The target is the bacterial ribosomal silencing factor RsfS.

Target sequence: MEGYEKARVAARAAEDKRADDVVILDLREHTLMADFFVVATGQTVVQLRAIAEGVEEAMEAAGVRLLGREGTPQSRWVLMDYGDVVVHLLGPEEREYYRLERLWGPDRGRPLTPRRLRGRA

Starting binder: MTLMQETVYLFLQVNFADLKEMVRRGAPEADIQRFVRYLRRFIYKNFGDLPGIQEKLLRQLDEAAQ

Folding the sequences together gives this model.
């Protein structure tokens, strides 16, 4: 199965679990880390767990082997490594903070505004 | 490095570029220092187990703020 097709399977599974802001980032022209990121937001720890389970189930059914897993729903960042595809499941604050689509998505290279910085840093 | 650390490392490069742009366009010094403090804490939080990489990132931060 081609890497983009793997990414679409993961993205569809996340959408089926009602994840927010599901995107596929094409990294092939930018980094050797992976070919694609699939990024999705879950609003609660429970939803993040459900999304992670849904993605894992769908990818297994498609014959795509999980190579590694980092983070936890409790930490609000779950990373699932499928090799040429890496799935990132983030809480809403973590999604806004990391802004992974800025690296290689449509907004690449656009500066952050200072008003998005938290005063408590 | 874990894949999370590699991801954070690359994201920090974007934040350093943003900081350089803030400095270049003359953003208020208070905003620059708030961003610097935030990024410094982020580096300490995520790379405490890799002191060589942590030191390199802190140097990059200081350079970006100049």
């Amino acid at each position: 199965m081609e890497g983009y097709e793997k990414a679409r399977v993961a993205a569809r599974a996340a959408e089926d679990k009602r994840a927010d802001d599901v995107v596929i980032l094409d990294l092939r022209e930018h980094t050797l880390m992976a070919d694609f990121f699939v990024v999705a937001t879950g609003q609660t720890v429970v939803q993040l767990r459900a999304i992670a389970e849904g993605v894992e189930e769908a990818m297994e059914a498609a014959g795509v082997r999980l190579l590694g897993r980092e983070g936890t729903p409790q930490s609000r960042w779950v990373l699932m490594d499928y090799g040429d595809v890496v799935v990132h499941l983030l809480g809403p604050e973590e999604r806004e903070y990391y802004r992974l689509e800025r690296l290689w998505g449509p907004d690449r290279g656009r500066p952050l505004t200072p008003r998005r910085l938290r005063g408590r840093a | 490095m874990t894949l999370m650390q590699e991801t954070v490392y690359l994201f920090l490069q974007v934040n350093f570029a943003d900081l350089k742009e803030m400095v270049r366009r003359g953003a208020p010094e208070a905003d620059i220092q708030r961003f610097v403090r935030y990024l410094r804490r982020f580096i300490y939080k995520n790379f405490g187990d890799l002191p060589g990489i942590q030191e390199k990132l802190l140097r990059q931060l200081d350079e970006a703020a100049q």

All structures and binding outcomes described here are computed predictions, not measurements.

## Variant 1: L10I+D31M

With L10I+D31M, predicted binding is much weaker than for the starting binder. Binder L10, on helix 1, rests against target M33 and W104, while D31 on helix 2 only grazes target P114. The variant cannot be placed reliably, so a poor fit of the β-branched isoleucine is only a guess.

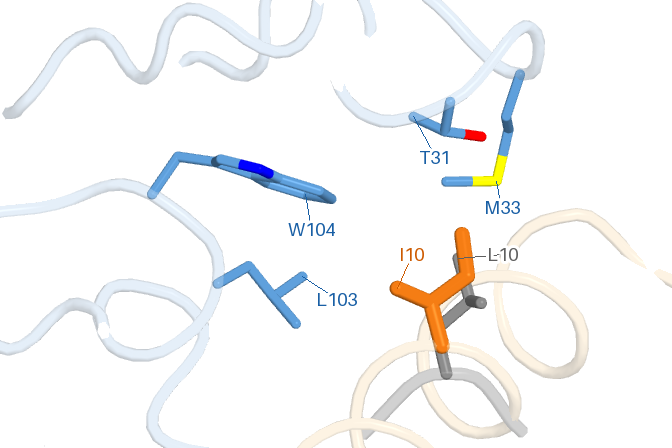
L10I near target T31, M33, L103 and W104, with the old side chain gray, the new one orange and target residues blue. Only one of the repeated predictions is pictured each time, with dashes for its possible hydrogen bonds; the description keeps to bonds found in a majority of the models.

## Variant 2: M4G+Y38V

The predicted effect of M4G+Y38V is negative. Binder M4 lies against target E70, G71, W77 and L79, and binder Y38 against target Y97. No dependable pose emerges, but both mutations remove packing surface, and glycine may also loosen helix 1.

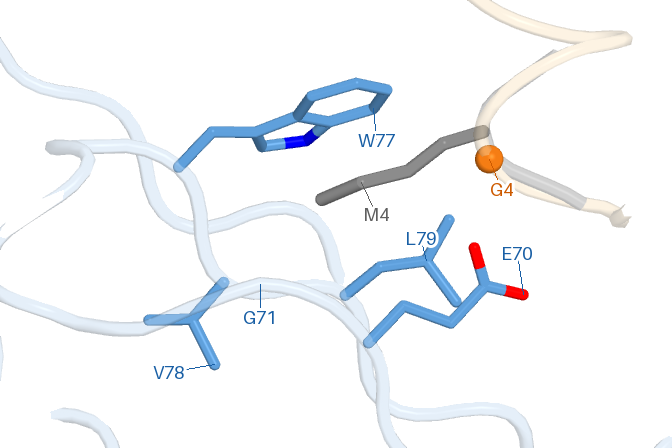
M4G beside target E70, G71, W77 and L79.

## Variant 3: L3Y

L3Y is inferior to the starting binder by the score. Binder L3 sits against target L79 and D81, its backbone hydrogen-bonded to target E70. The aromatic ring may be too bulky here, though the modelled complex is too uncertain to show it.

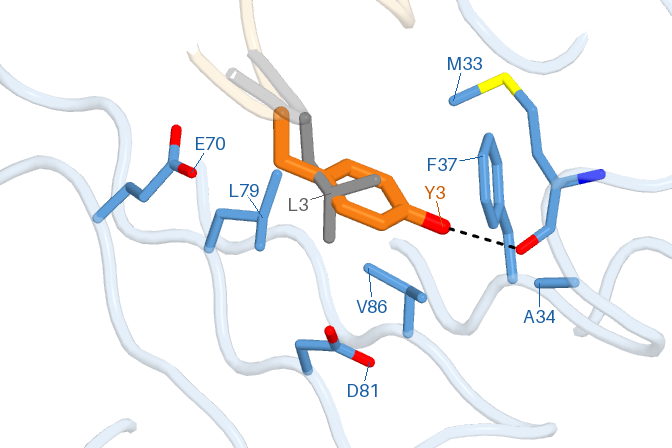
L3Y among target M33, E70, L79 and D81.

## Variant 4: L3M+R25M

L3M+R25M leaves predicted binding essentially unchanged, so the starting binder stays. M3 keeps the leucine's contacts and also reaches target M33 and V86, suggesting that a flexible chain fits without adding much. Binder position 25 makes no lasting contact as either residue.

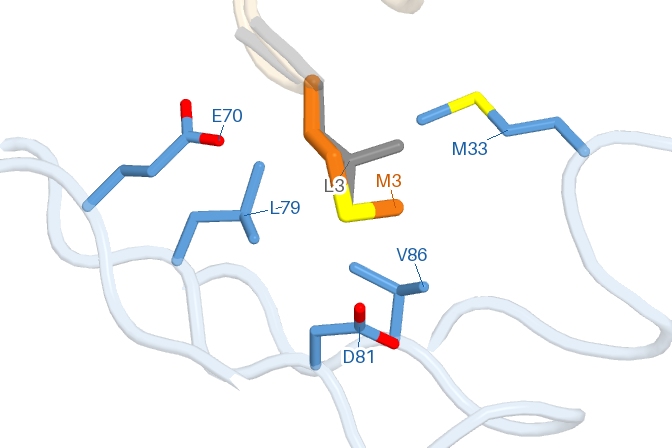
L3M with target M33, E70, L79, D81 and V86.

## Variant 5: F11V+K45D

F11V+K45D makes predicted binding much stronger and becomes the best design so far. Binder F11 lay on target Y98 and L103; the smaller valine meets L100 and L103. On helix 2, D45 hydrogen-bonds to target Y97, where lysine had no steady partner.

Binder T7 also reaches target L100, and binder N15 bonds to target R102. Perhaps removing the ring lets helix 1 settle closer, but either mutation could account for the gain.

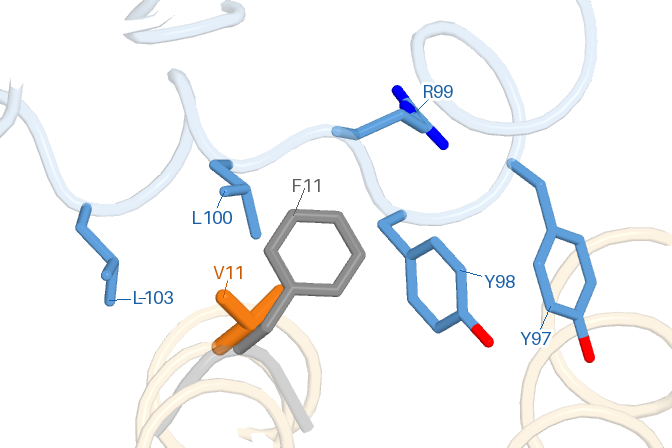
F11V facing target Y98, L100 and L103.

## Variant 6: F42W

The predicted effect of F42W is neutral, and it is not kept. Either ring at this helix 2 position leans on target Y97 and Y98, so the larger indole finds no new partner.

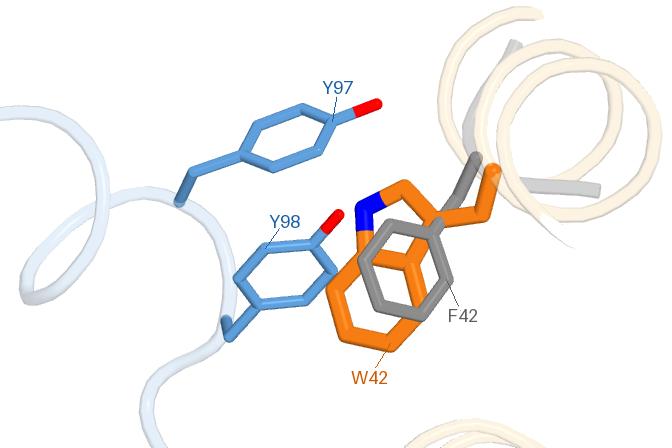
F42W against target Y97 and Y98.

## Variant 7: M4R+V8I

M4R+V8I reduces predicted binding. Binder R4 retains the backbone hydrogen bond to target E70 and the contacts with W77 and L79, but no longer packs against E70. Binder I8 touches target W77 and Y98, as valine did. These small differences do not clearly explain the loss.

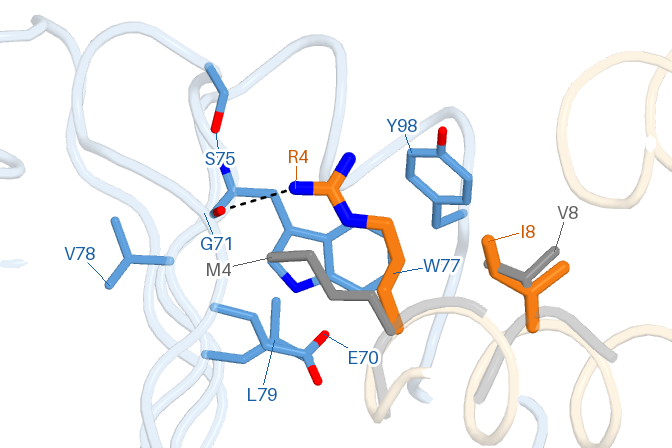
M4R+V8I around target E70, W77, L79 and Y98.

## Variant 8: L3N+A17T

By the score, L3N+A17T is level with the best design so far, which stays. Binder N3 still touches target M33 and L79 and adds hydrogen bonds to E70 and D81. These may offset the loss of leucine's hydrophobic surface at a partly acidic site. Binder position 17 remains out of steady contact.

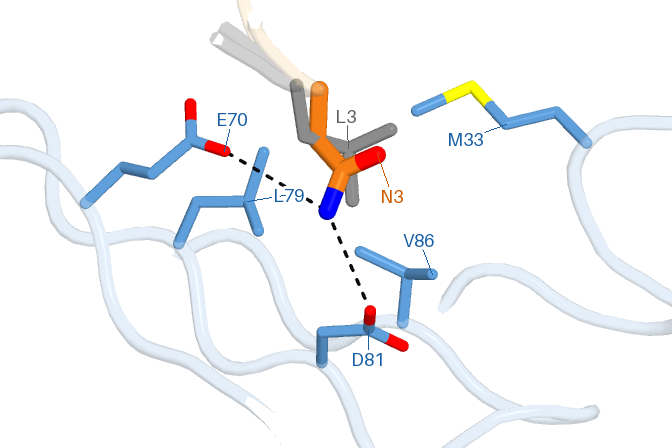
L3N near target M33, E70, L79 and D81.

## Variant 9: M4D+D18L

M4D+D18L has a strongly negative predicted effect, and the binder has no reliable placement. Aspartate would put a negative charge beside target E70, where methionine was packed. Leucine cannot replace the salt bridge from binder D18 to target R102. Either change could be costly.

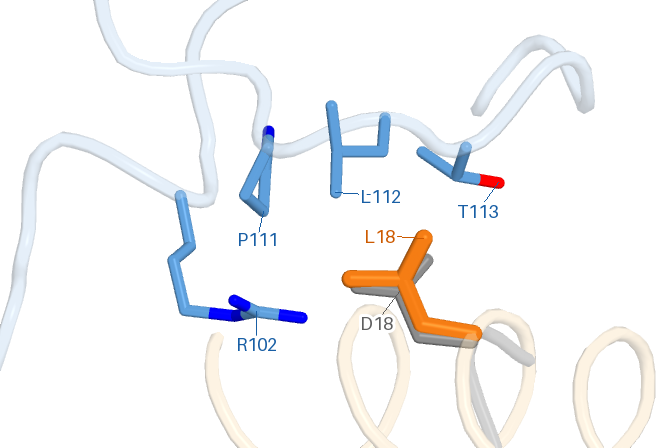
D18L, laid onto the earlier design's pose, near target R102 and T113.

## Variant 10: M4R

M4R alone leaves predicted binding about the same and is not adopted. The arginine's long chain still lies on target W77 and L79, and it adds a hydrogen bond to Y98, which binder N46 now touches too. This points to V8I, alone or in combination, as the liability in variant 7.

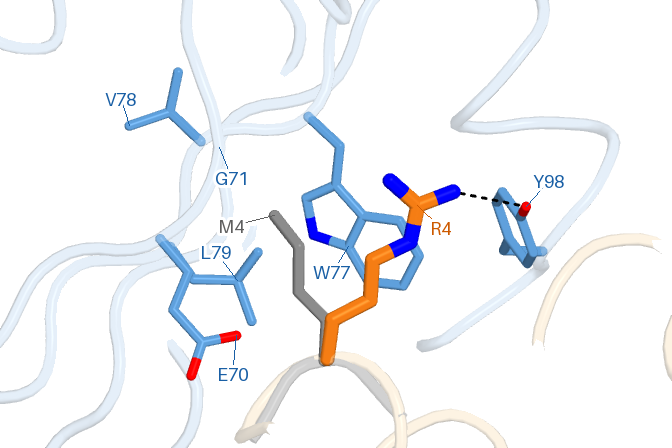
M4R beside target E70, W77, L79 and Y98.

## Variant 11: F35E+D45E

With F35E+D45E, predicted binding is improved, and both mutations are carried forward. Binder F35 had no steady contact, whereas E35 forms salt bridges with target R99 and R102. Binder E45 preserves the hydrogen bond to target Y97.

Binder V11 and Y38 now meet target R99 and binder N46 bonds to target Y97, while binder T7 leaves target L100. Charge pairing with the arginines is the likeliest explanation, although F35E is not tested alone.

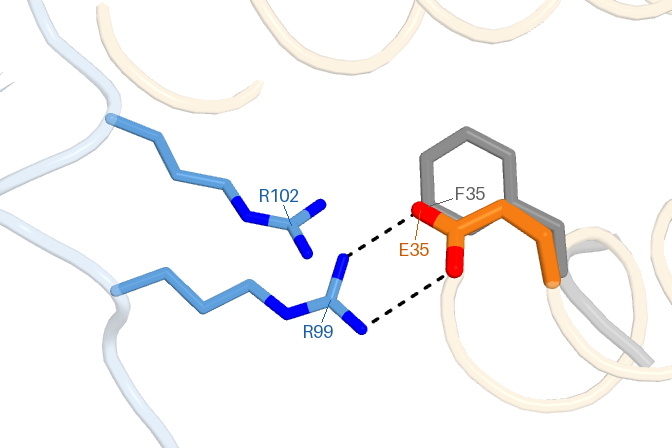
F35E facing target R99 and R102.

## Variant 12: M4H+L10Y

M4H+L10Y gives weaker predicted binding. Binder H4 adds hydrogen bonds to target E70 and the W77 backbone but loses methionine's contacts with G71 and V78. Binder Y10 gives up leucine's packing against target M33 and only brushes T31 and L103. The lost packing may outweigh the new bonds and the extra contacts of binder L3 and T7.

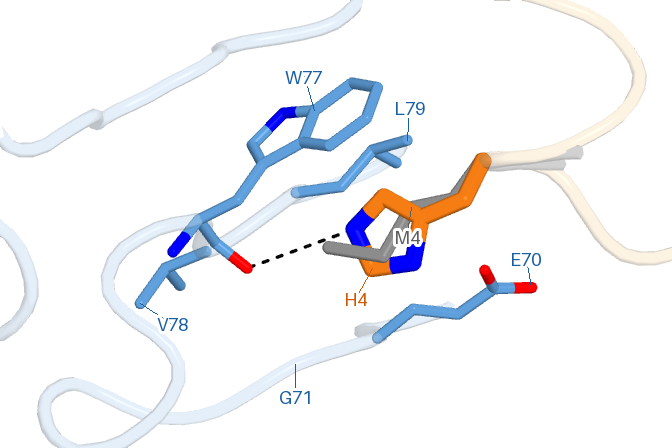
M4H among target E70, G71, W77, V78 and L79.

## Variant 13: E45G

The predicted effect of E45G is negative. Without a side chain, binder position 45 loses its hydrogen bond to target Y97. The links from binder N46 to target Y97 and from binder E35 to target R102 also go. The glutamate probably helps position helix 2, and glycine's flexibility may add to the cost.

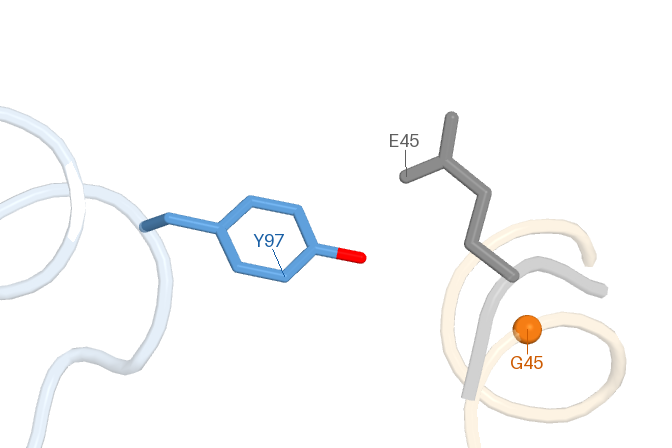
E45G next to target Y97.

## Variant 14: M4I+V11Y

M4I+V11Y is far inferior by the score. Binder I4 loses touch with target G71 and V78. Binder Y11 leaves target L100 and spreads over Y98, R99, R102 and L103, while the salt bridges of binder E35 disappear. The large ring plausibly disturbs the target arginines, though the isoleucine may contribute.

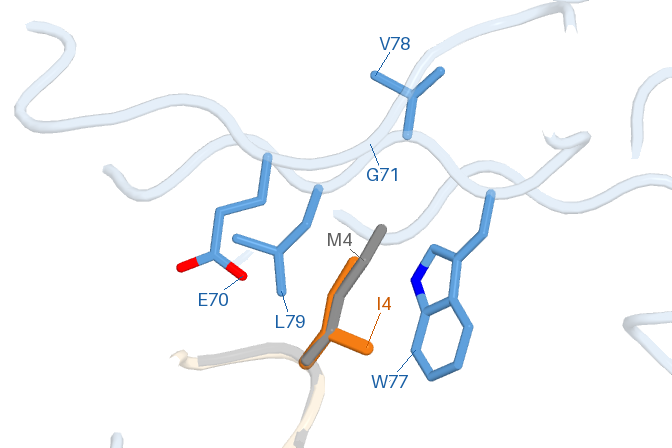
M4I with target E70, G71, W77, V78 and L79.

## Variant 15: F42V

F42V is superior by the score and joins the best design so far. Valine keeps the contact with target Y97 but gives up Y98. On helix 1, binder T7 gains target H88 and binder L10 gains target T31, while binder M4 leaves target V78. Binder N46 also loses its bond to target Y97.

Since tryptophan brought nothing here, aromatic bulk seems unnecessary, and a smaller residue may let the helices seat more comfortably.

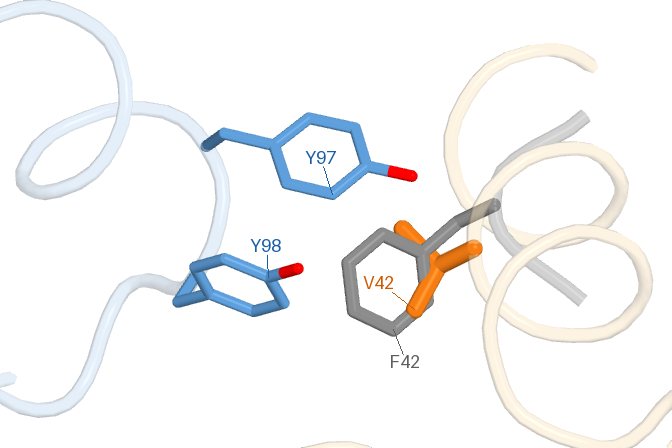
F42V beside target Y97 and Y98.

## Variant 16: V8Y+V14E

With V8Y+V14E, predicted binding is greatly reduced. Binder Y8 stays on target W77 and Y98, adding a hydrogen bond to Y98, and binder E14 stays on target R102 and L103. However, binder M4 loses target G71, and binder N15 loses its bond to target R102. Crowding at position 8 or a charge against hydrophobic L103 could be responsible, but the contacts hardly explain so large a drop.

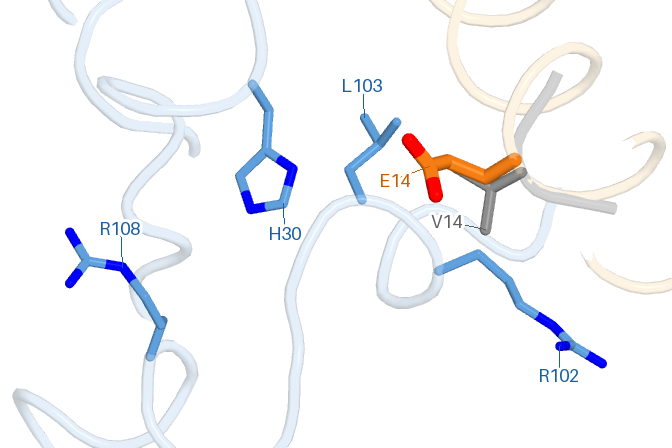
V14E near target H30, R102, L103 and R108.

## Variant 17: M4R+V14F

For M4R+V14F, predicted binding is weaker. Binder R4 again bonds to target Y98. Binder F14 leaves target R102 and reaches H30 and R108, while binder T7 loses target F37 and binder Y38 loses its hydrogen bond to target R99. M4R was neutral in an earlier background, so the bulky phenylalanine is the likelier cause.

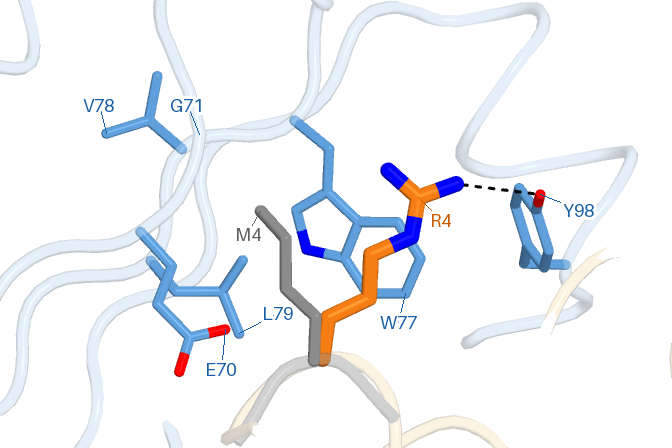
M4R among target E70, G71, W77, L79 and Y98.

## Variant 18: N15D+D18E

N15D+D18E has little predicted effect and is not retained. Binder D15 turns a hydrogen bond with target R102 into salt bridges with R99 and R102. Meanwhile, binder E18 loses the aspartate's bridge to R102, and binder V14 slips off target L103. The gains and losses appear to cancel.

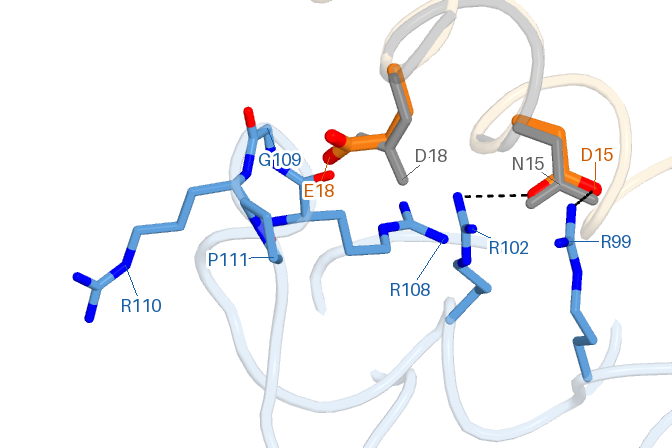
N15D+D18E near target R99, R102 and R108.

## The final design and what RsfS asks of a binder

The best design overall is variant 15, which carries F11V+F35E+F42V+K45E relative to the start and has much stronger predicted binding.

Final binder: MTLMQETVYLVLQVNFADLKEMVRRGAPEADIQREVRYLRRVIYENFGDLPGIQEKLLRQLDEAAQ

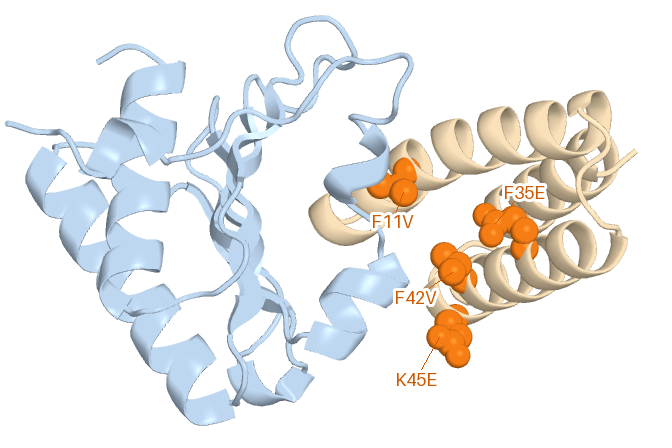
The final complex, with the target pale blue, the binder pale orange and side chains that differ from the start as orange spheres.

The predictions favor a mostly hydrophobic face on helix 1. Binder L3 and M4 cover the region around target W77 and L79, with backbone hydrogen bonds to E70. Methionine or asparagine is tolerated at position 3, and arginine at 4. Further along, binder L10 touches target T31, and compact valines at 8, 11 and 14 fit against target W77, Y98, L100 and L103.

Around that face, they favor acidic and polar partners: binder N15 and D18 for target R102, binder E35 for target R99, and an acid at 45 for target Y97. Binder Y38 and a small hydrophobic residue at 42 complete the packing on Y97.

The clearest things to avoid are tyrosine at 3 and glycine at 45, each tested alone. Paired mutations also argue, less firmly, against larger side chains at 8, 11 and 14, replacing L10, and glycine or aspartate at 4.